Researcher: The target is glycine cleavage system protein H from an unclassified Desulfovibrio: MSLIPEDLRYSKDHMWVRMKDGEAVIGVTDYAQAQMDGITYMRIPSAGSHLAVGEVCGMVESSKPTKDLICPVKGEVAEANVALDSTPELCNKDPYGKGWILRIKTVEAPKDLMDAAAYADFCKTASK

The starting binder is a nanobody, numbered sequentially along its chain: EVQLVESGGGLVQAGGSLRLSCVASGITGGLNFMAWYRQPPGNERDWVATILDNRLYYADSVKGRFTVSRDNAKNTLYLQMNSLEPEDTATYYCWDLDRGIWGQGTLVTVSS

The two are predicted to dock like this:
């Protein structure tokens, strides 16, 4: 099974993006969650918030140092995943499915996102 | 009920400074996830700065010139703007990302 789904786009800050019909769903990649062993808390913004590319849109607490969530798209938060309030480990167990974080209405295609192959290469070189 | 009110905007010459305030009323629990945005005339809103708990973040265009801070005893968010340039001319808004609310803005005009 691929660690990096082929139908998604990826940021240098280890966020995945699923684009459909003027909306983007975002979350942390399987690579990123593996470095955040045992996620215990997620801080994310409320629906109605406007976010820019590169803006901090939350943070993750785990047994490792706190990690900032860096928004990979520009738009308005339509929905935040409320399941993460009680079950933040969904980001560890199912990062591309139930571990989604925000659904964002976006008016423009995000740029500077990688496809799966480019992201896989990025993870190899960034680790060095 | 819950409101954010910005103030401190005005006309200033390039190279000058201003301090913006955003007073929150009707809240409990402090100002812990707050941002400043700006909307230049005829353009879309741009992100300026964010405070998340004790962490500070800045857009590249303002880094080193602007400082975000807060005083939770006064329920007030601040933006200290130094070395102002004409391209900083905009309406500045504060935004509470925990509560999903924003103010009506304060106009800053930087003349050369």
């Amino acid at each position: 099974m691929s660690l990096i789904p082929e139908d998604l786009r990826y940021s240098k800050d280890h966020m995945w993006v699923r684009m459909k019909d003027g909306e983007a769903v975002i979350g942390v990649t399987d690579y990123a969650q593996a470095q955040m062993d045992g996620i215990t808390y997620m801080r994310i913004p409320s629906a109605g918030s406007h976010l820019a590319v590169g803006e901090v849109c939350g943070m993750v607490e785990s047994s490792k140092p706190t990690k900032d969530l860096i928004c990979p798209v520009k738009g308005e938060v339509a929905e935040a995943n409320v399941a993460l309030d009680s079950t933040p480990e969904l980001c560890n167990k199912d990062p591309y499915g139930k571990g989604w974080i925000l659904r964002i209405k976006t008016v423009e295609a995000p740029k500077d996102l990688m496809d799966a192959a480019a992201y896989a290469d990025f993870c190899k070189t960034a680790s060095k | 009920e819950v409101q954010l009110v910005e103030s401190g905007g005005g006309l200033v010459q390039a190279g000058g400074s201003l301090r913006l305030s955003c007073v929150a009323s009707g809240i409990t629990g402090g100002l812990n996830f707050m941002a400043w945005y700006r909307q230049p005339p005829g353009n879309e809103r741009d992100w300026v700065a964010t405070i998340l708990d004790n962490r500070l973040y800045y857009a590249d265009s303002v880094k080193g010139r602007f400082t975000v801070s807060r005083d939770n005893a006064k329920n007030t968010l601040y933006l200290q703007m130094n070395s102002l340039e004409p391209e900083d001319t905009a309406t500045y808004y504060c935004w509470d990302l925990d509560r999903g609310i924003w103010g009506q803005g304060t106009l800053v005009t930087v003349s050369s």

Where does it sit?

Modeller: On strands and loops spanning roughly R43 to K74 of the target, where nonpolar P45, V56 and M59 lie among charged R43, E55 and D68. The binder uses all three CDR loops and some framework. Structures and binding effects here are computed, not measured, and may be mistaken.

Researcher: The first candidate combines R55S and Y57M in CDR2. R55 touches target T66 and forms a salt bridge with D68, while Y57 lies against V56 and hydrogen-bonds to D68. Is it predicted to bind more strongly?

Modeller: No, far more weakly, with no dependable placement on the target. Removing both partners of target D68 is a plausible cause, though the swaps can't be judged separately.

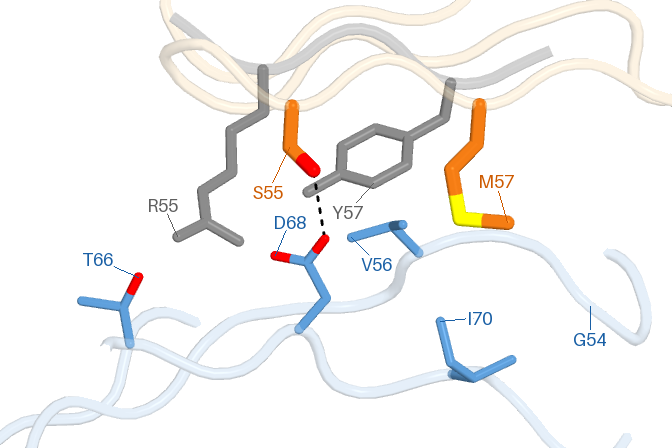
R55S and Y57M near target V56, T66 and D68, with old side chains gray, new ones orange and target residues blue. Dashes in these pictures mark polar contacts in a single prediction; the text goes by what most predictions agree on, which may be fewer bonds.

Researcher: In CDR3, L97 rests on target P45 and S49 and shares a backbone hydrogen bond with S46. Would L97I improve our hit?

Modeller: No, it's a large predicted setback, and the binding mode becomes uncertain. Isoleucine branches closer to the backbone than leucine, which may disturb the loop's fit.

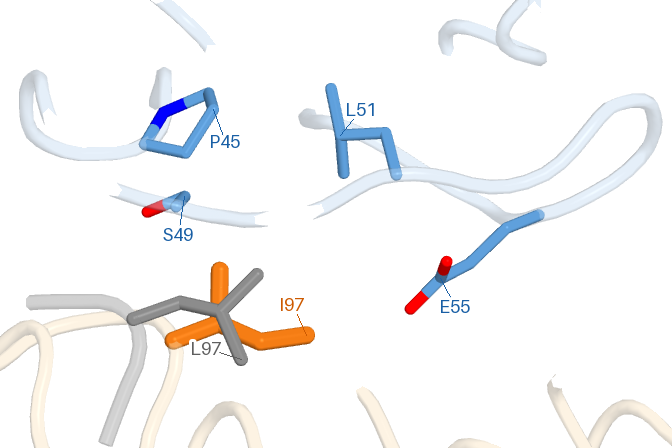
L97I near target P45, S49, L51 and E55.

Researcher: T50 in CDR2 grazes target E55. D98 in CDR3 pairs with target R43 and hydrogen-bonds through its backbone to S46. Is T50S with D98G tighter or looser?

Modeller: Much looser in the prediction, without a settled pose. Glycine gives up the salt bridge and could loosen the loop, but T50S may contribute too.

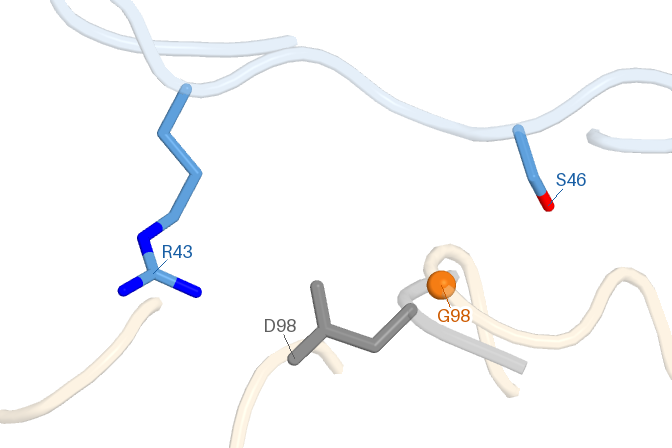
D98G near target R43 and S46.

Researcher: Back to the leucine against target P45 and S49: is L97K favourable?

Modeller: Yes, it's predicted to be favourable and becomes the current lead. K97 keeps the backbone bond to target S46, adds hydrogen bonds to S49 and the H50 backbone, and forms a salt bridge with E55. Reaching these polar partners probably outweighs the lost nonpolar contact and a new like-charge approach between binder E44 and target E108.

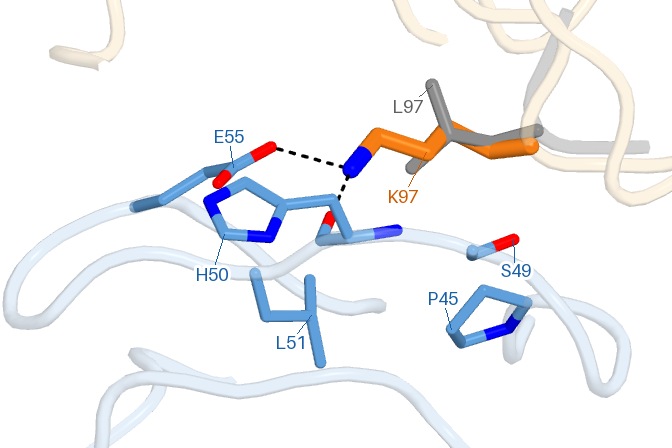
L97K near target P45, S49, H50 and E55.

Researcher: L52 in CDR2 starts out against target R43, G58 and M59, and G100 in CDR3 skims S46 through S49. Would binding be better or worse after L52F and G100R?

Modeller: Far worse, as modelled, with no reliable pose. Both swaps add bulk, so crowding is possible at either position.

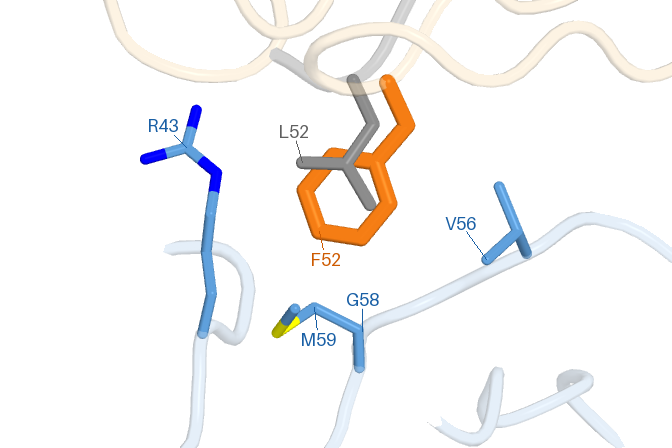
L52F near target R43, V56, G58 and M59.

Researcher: F33 in CDR1 contacts target R43 and P45, and D53 in CDR2 has a salt bridge with R43. Is F33W with D53F predicted to bind more strongly?

Modeller: Yes, and this candidate is now the current lead. W33 covers target R43, I44, P45, V56, C57 and G58, while F53 lies on R43 and M59. Binder R55 settles against D68, though L52 leaves R43 and G58, and Y37 loses its packing on E55. Broader aromatic coverage seems to repay the lost salt bridge, with the credit belonging to the pair.

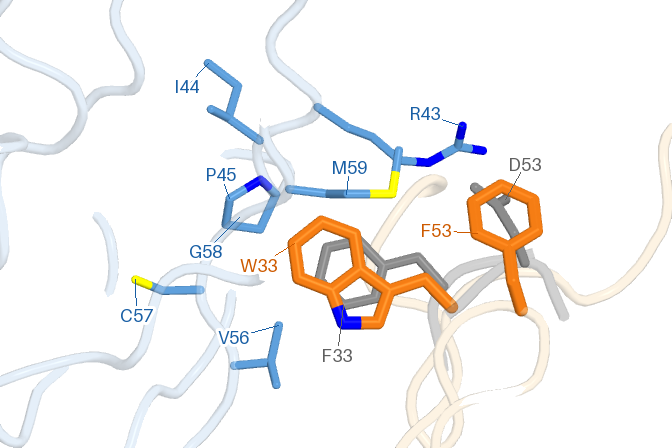
F33W and D53F near target R43, P45, V56, C57 and M59.

Researcher: Binder L52 now only brushes target V56, M59 and D68. Would L52K be an improvement?

Modeller: No, a large predicted setback that leaves the pose unresolved. A light contact needn't mean a free position: lysine may put a charge in partly buried surroundings near target R43.

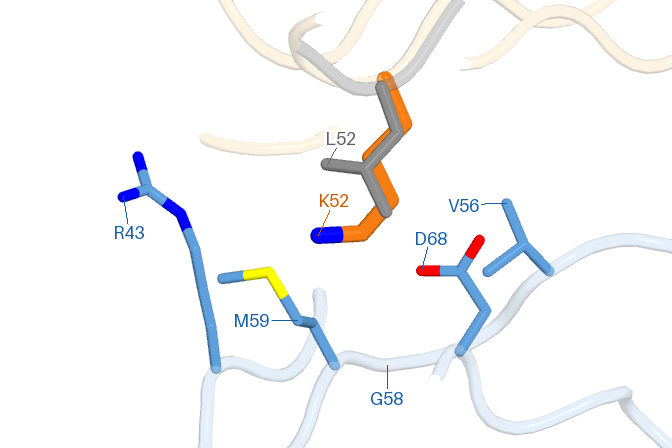
L52K near target R43, V56, M59 and D68.

Researcher: Take that same leucine, plus Y57, which contacts target V56 and hydrogen-bonds to D68. Is L52W with Y57I tighter or looser?

Modeller: Far looser by prediction, and no placement is convincing. Tryptophan may be too large, and isoleucine can't supply tyrosine's hydrogen bond. Either could be responsible.

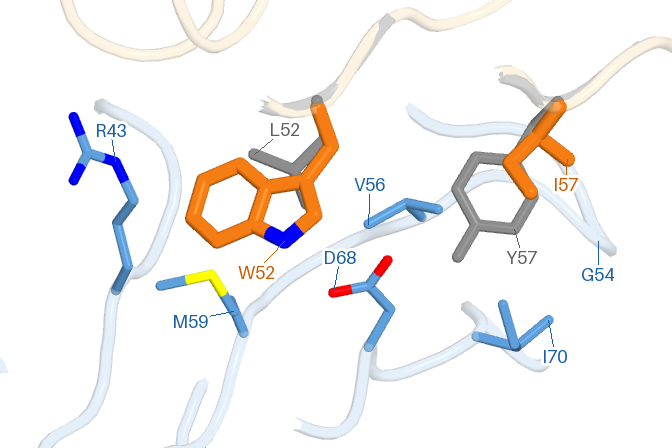
L52W and Y57I, laid onto the earlier design's pose, near target R43, V56, M59 and D68.

Researcher: Binder G100 now just grazes target S46. Is G100N favourable?

Modeller: Yes, predicted binding improves, so it joins the current lead. N100 only skims target S46 through S49, while binder K97 and D98 lose their backbone bonds to S46. These contacts don't explain the gain.

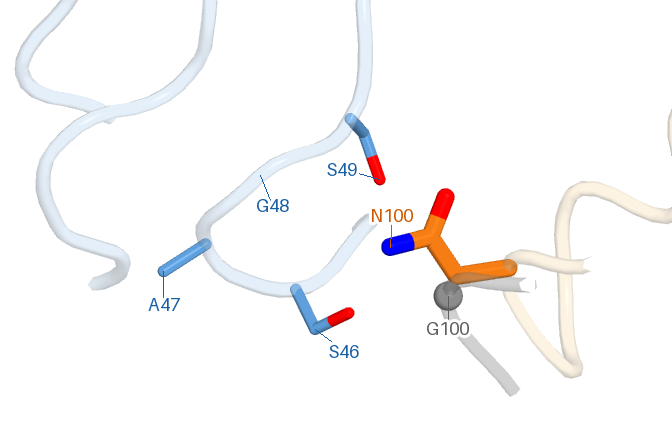
G100N near target S46, A47, G48 and S49.

Researcher: Binder R55 leans on target D68 and pairs with its charge. Better or worse after R55P?

Modeller: Much worse, the prediction says. Proline hardly reaches D68, and binder F53 slips off target R43. New contacts from binder T50, L52 and W95 don't compensate. The lost salt bridge probably matters, and proline may also distort CDR2.

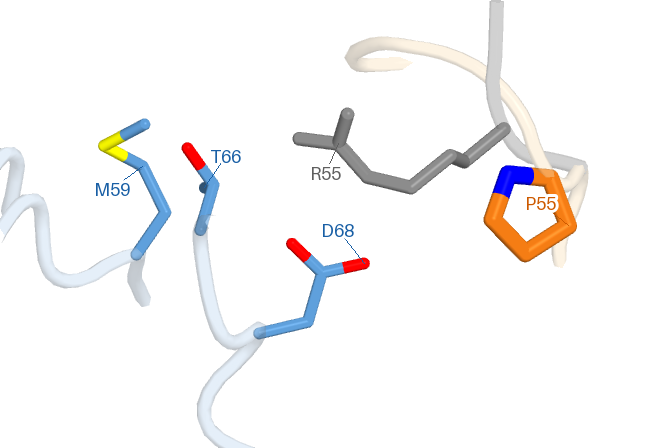
R55P near target M59, T66 and D68.

Researcher: T28 in CDR1 has no lasting contact with the target. Is T28K predicted to bind more strongly?

Modeller: No, it appears comparable, so the current lead stays. Lysine finds no steady partner either, presumably because it sits too far away.

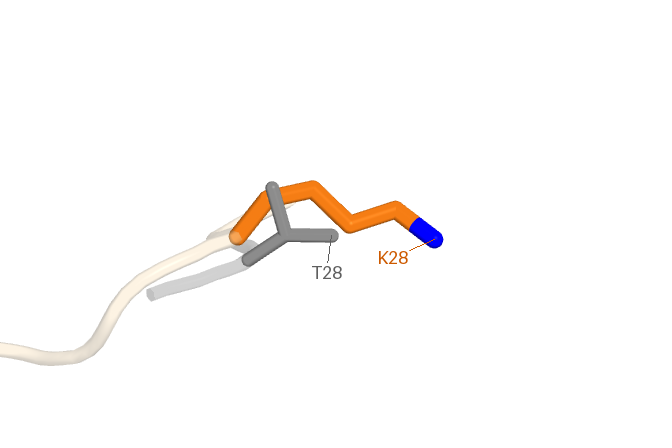
T28K, with no target residue close enough to draw.

Researcher: Binder R55 pairs with target D68, and Y57 touches V56 and I70 while hydrogen-bonding to D68. Would R55Y with Y57Q improve our hit?

Modeller: No, it's a major predicted setback. Y55 lies on target V56 and D68, and Q57 touches E55 and V56 and hydrogen-bonds to the G54 and V56 backbones. Binder T50 gains a bond to E55, while W33 loses V56. The new bonds apparently can't replace the polar grip on D68.

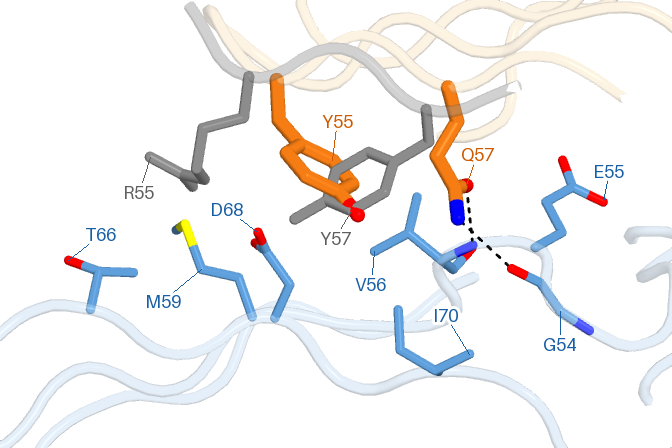
R55Y and Y57Q near target G54, E55, V56 and D68.

Researcher: Binder K97 holds target E55 and the H50 backbone, and D98 pairs with R43. Is K97S with D98E tighter or looser?

Modeller: Far looser, as computed, with no trustworthy pose. Serine is short and uncharged, so it can't replace lysine's salt bridge. Glutamate keeps the charge but may overreach, and their shares are unknown.

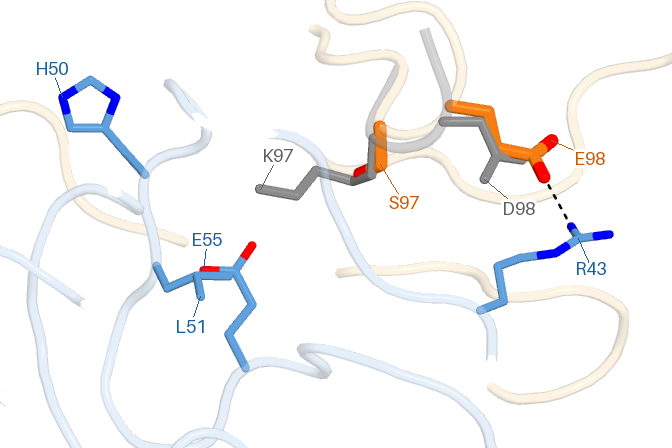
K97S and D98E near target R43, H50 and E55.

Researcher: In CDR1, T28 is clear of the target and N32 brushes target R43. Is T28K with N32H favourable?

Modeller: It's predicted to be neutral and isn't carried forward. Neither new residue keeps a steady contact, which suggests both lie outside the working interface.

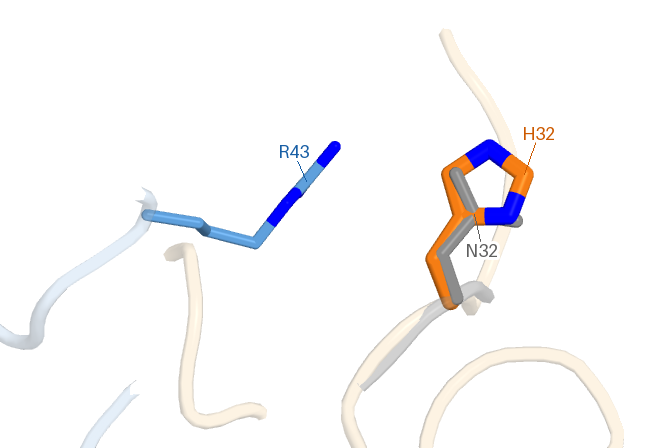
N32H near target R43.

Researcher: Binder W33 spans target R43 to P45 and V56 to G58, and F53 covers R43 and M59. Better or worse after reverting both, with W33F and F53D?

Modeller: Far worse, in the prediction. F33 reaches only target P45 and C57, and D53 regains its salt bridge with R43. Binder T50 and L52 pick up contacts, but R55 packs less against D68. This supports the idea that the patch prefers broad aromatic cover.

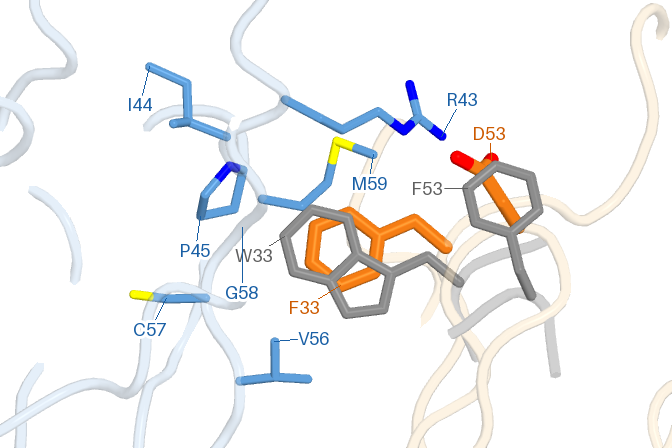
W33F and F53D near target R43, P45, V56, C57 and M59.

Researcher: Now keep W33 and revert F53, on target R43 and M59, along with N100, which skims S46 through S49. Is F53D with N100G predicted to bind more strongly?

Modeller: No, more weakly, though the drop is smaller than the previous candidate's. D53 pairs with target R43, G100 stays peripheral, and binder K97 regains its bond to S46. However, W33 loses target V56 and R55 packs less against D68. G100N helps on its own earlier, so F53D can't take all the blame.

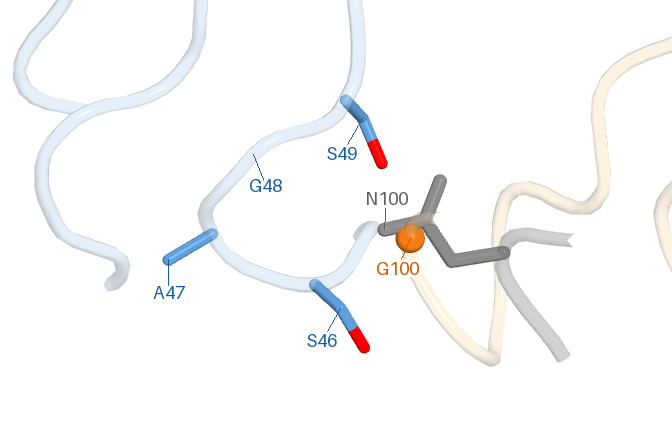
N100G near target S46, A47, G48 and S49.

Researcher: Would N32H alone, at the binder's light contact with target R43, be an improvement?

Modeller: No, the predicted change is lateral, and N32 stays. Histidine brushes R43 much as asparagine does, probably too lightly to matter.

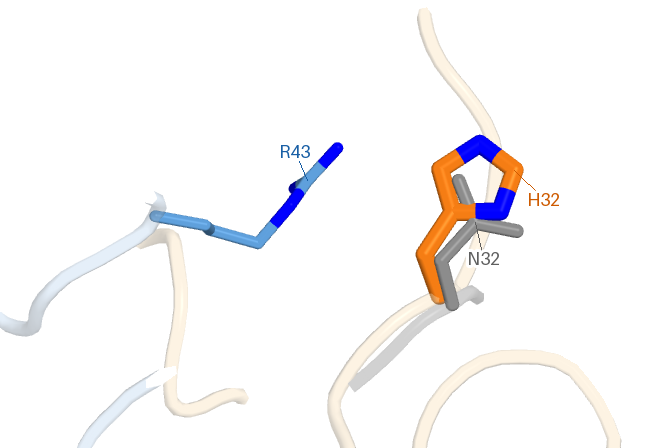
N32H beside target R43.

Researcher: Binder T50 grazes target E55, and R55 has its salt bridge with D68. Is T50G with R55S tighter or looser?

Modeller: Much looser, as modelled. G50 makes no steady contact, S55 scarcely reaches target D68, and binder W33 loses V56. Losing the charge pair fits the other swaps at 55, though glycine could also unsettle CDR2.

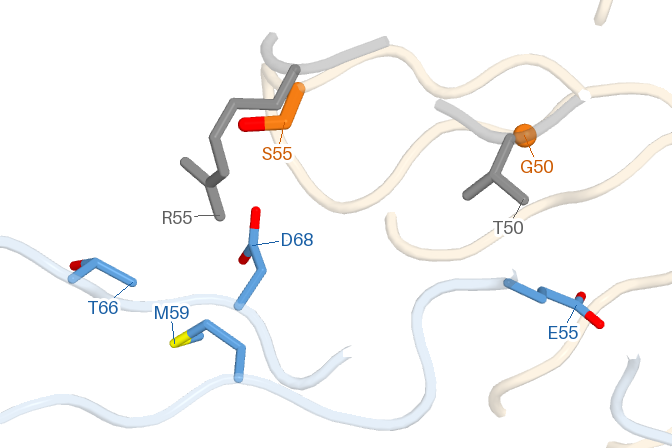
T50G and R55S near target E55, T66 and D68.

Researcher: Binder Y57 lies across target V56, D68 and I70 and hydrogen-bonds to D68. Is Y57G favourable?

Modeller: No, it's predicted to be strongly unfavourable. Glycine loses those contacts and binder W33 leaves V56, despite gains at binder Y37, T50 and L52. This single swap shows the tyrosine matters in the model, probably through both its ring and its hydroxyl.

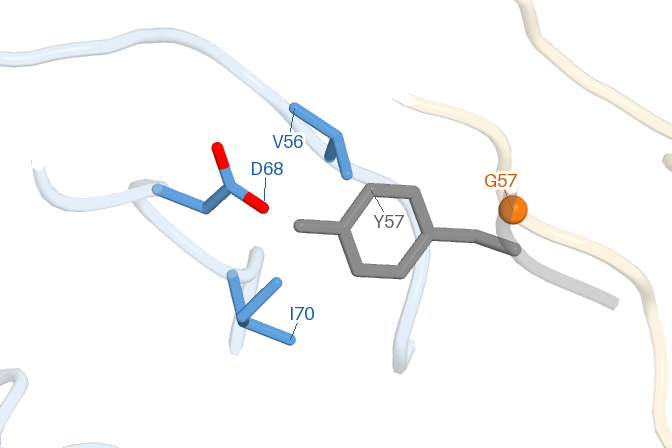
Y57G near target V56, D68 and I70.

Researcher: Which design comes out best overall?

Modeller: The one carrying F33W, D53F, L97K and G100N. It has a confidently modelled interface and is predicted to bind far better than the start.

Its sequence is: EVQLVESGGGLVQAGGSLRLSCVASGITGGLNWMAWYRQPPGNERDWVATILFNRLYYADSVKGRFTVSRDNAKNTLYLQMNSLEPEDTATYYCWDKDRNIWGQGTLVTVSS

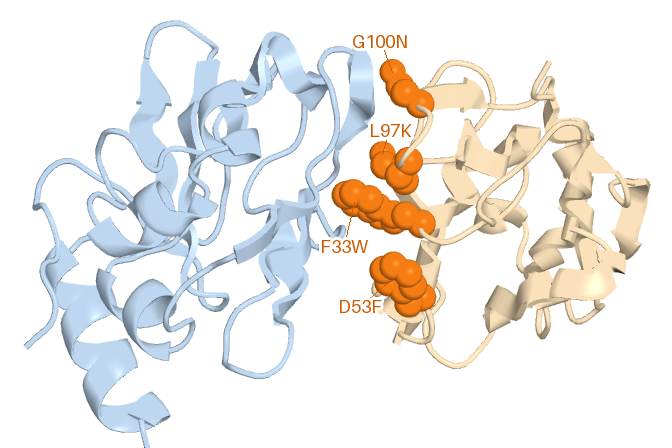
The whole final complex, with the target pale blue, the binder pale orange and side chains that differ from the start as orange spheres.

Researcher: So what does this target want from a binder?

Modeller: The predictions favour aromatic cover flanked by matched charges. Binder W33 and F53 together cover the target patch around R43, P45, V56 and M59. Target D68 is best served by arginine at binder position 55 and tyrosine at 57. Lysine at 97 reaches target E55 and the H50 backbone, and aspartate at 98 pairs with R43, although 98 is never changed alone. Asparagine at 100 is preferred to glycine for unclear reasons.

Binder Y37 and W47 also meet target E55, W95 rests on H50, and E44 pairs with K74, but none of these is varied.

The predictions argue against stripping D68 of its partners, against isoleucine at binder position 97, and against lysine at 52, where larger aromatics also fare poorly in combination with other swaps. The swaps tried at binder positions 28 and 32 make little predicted difference.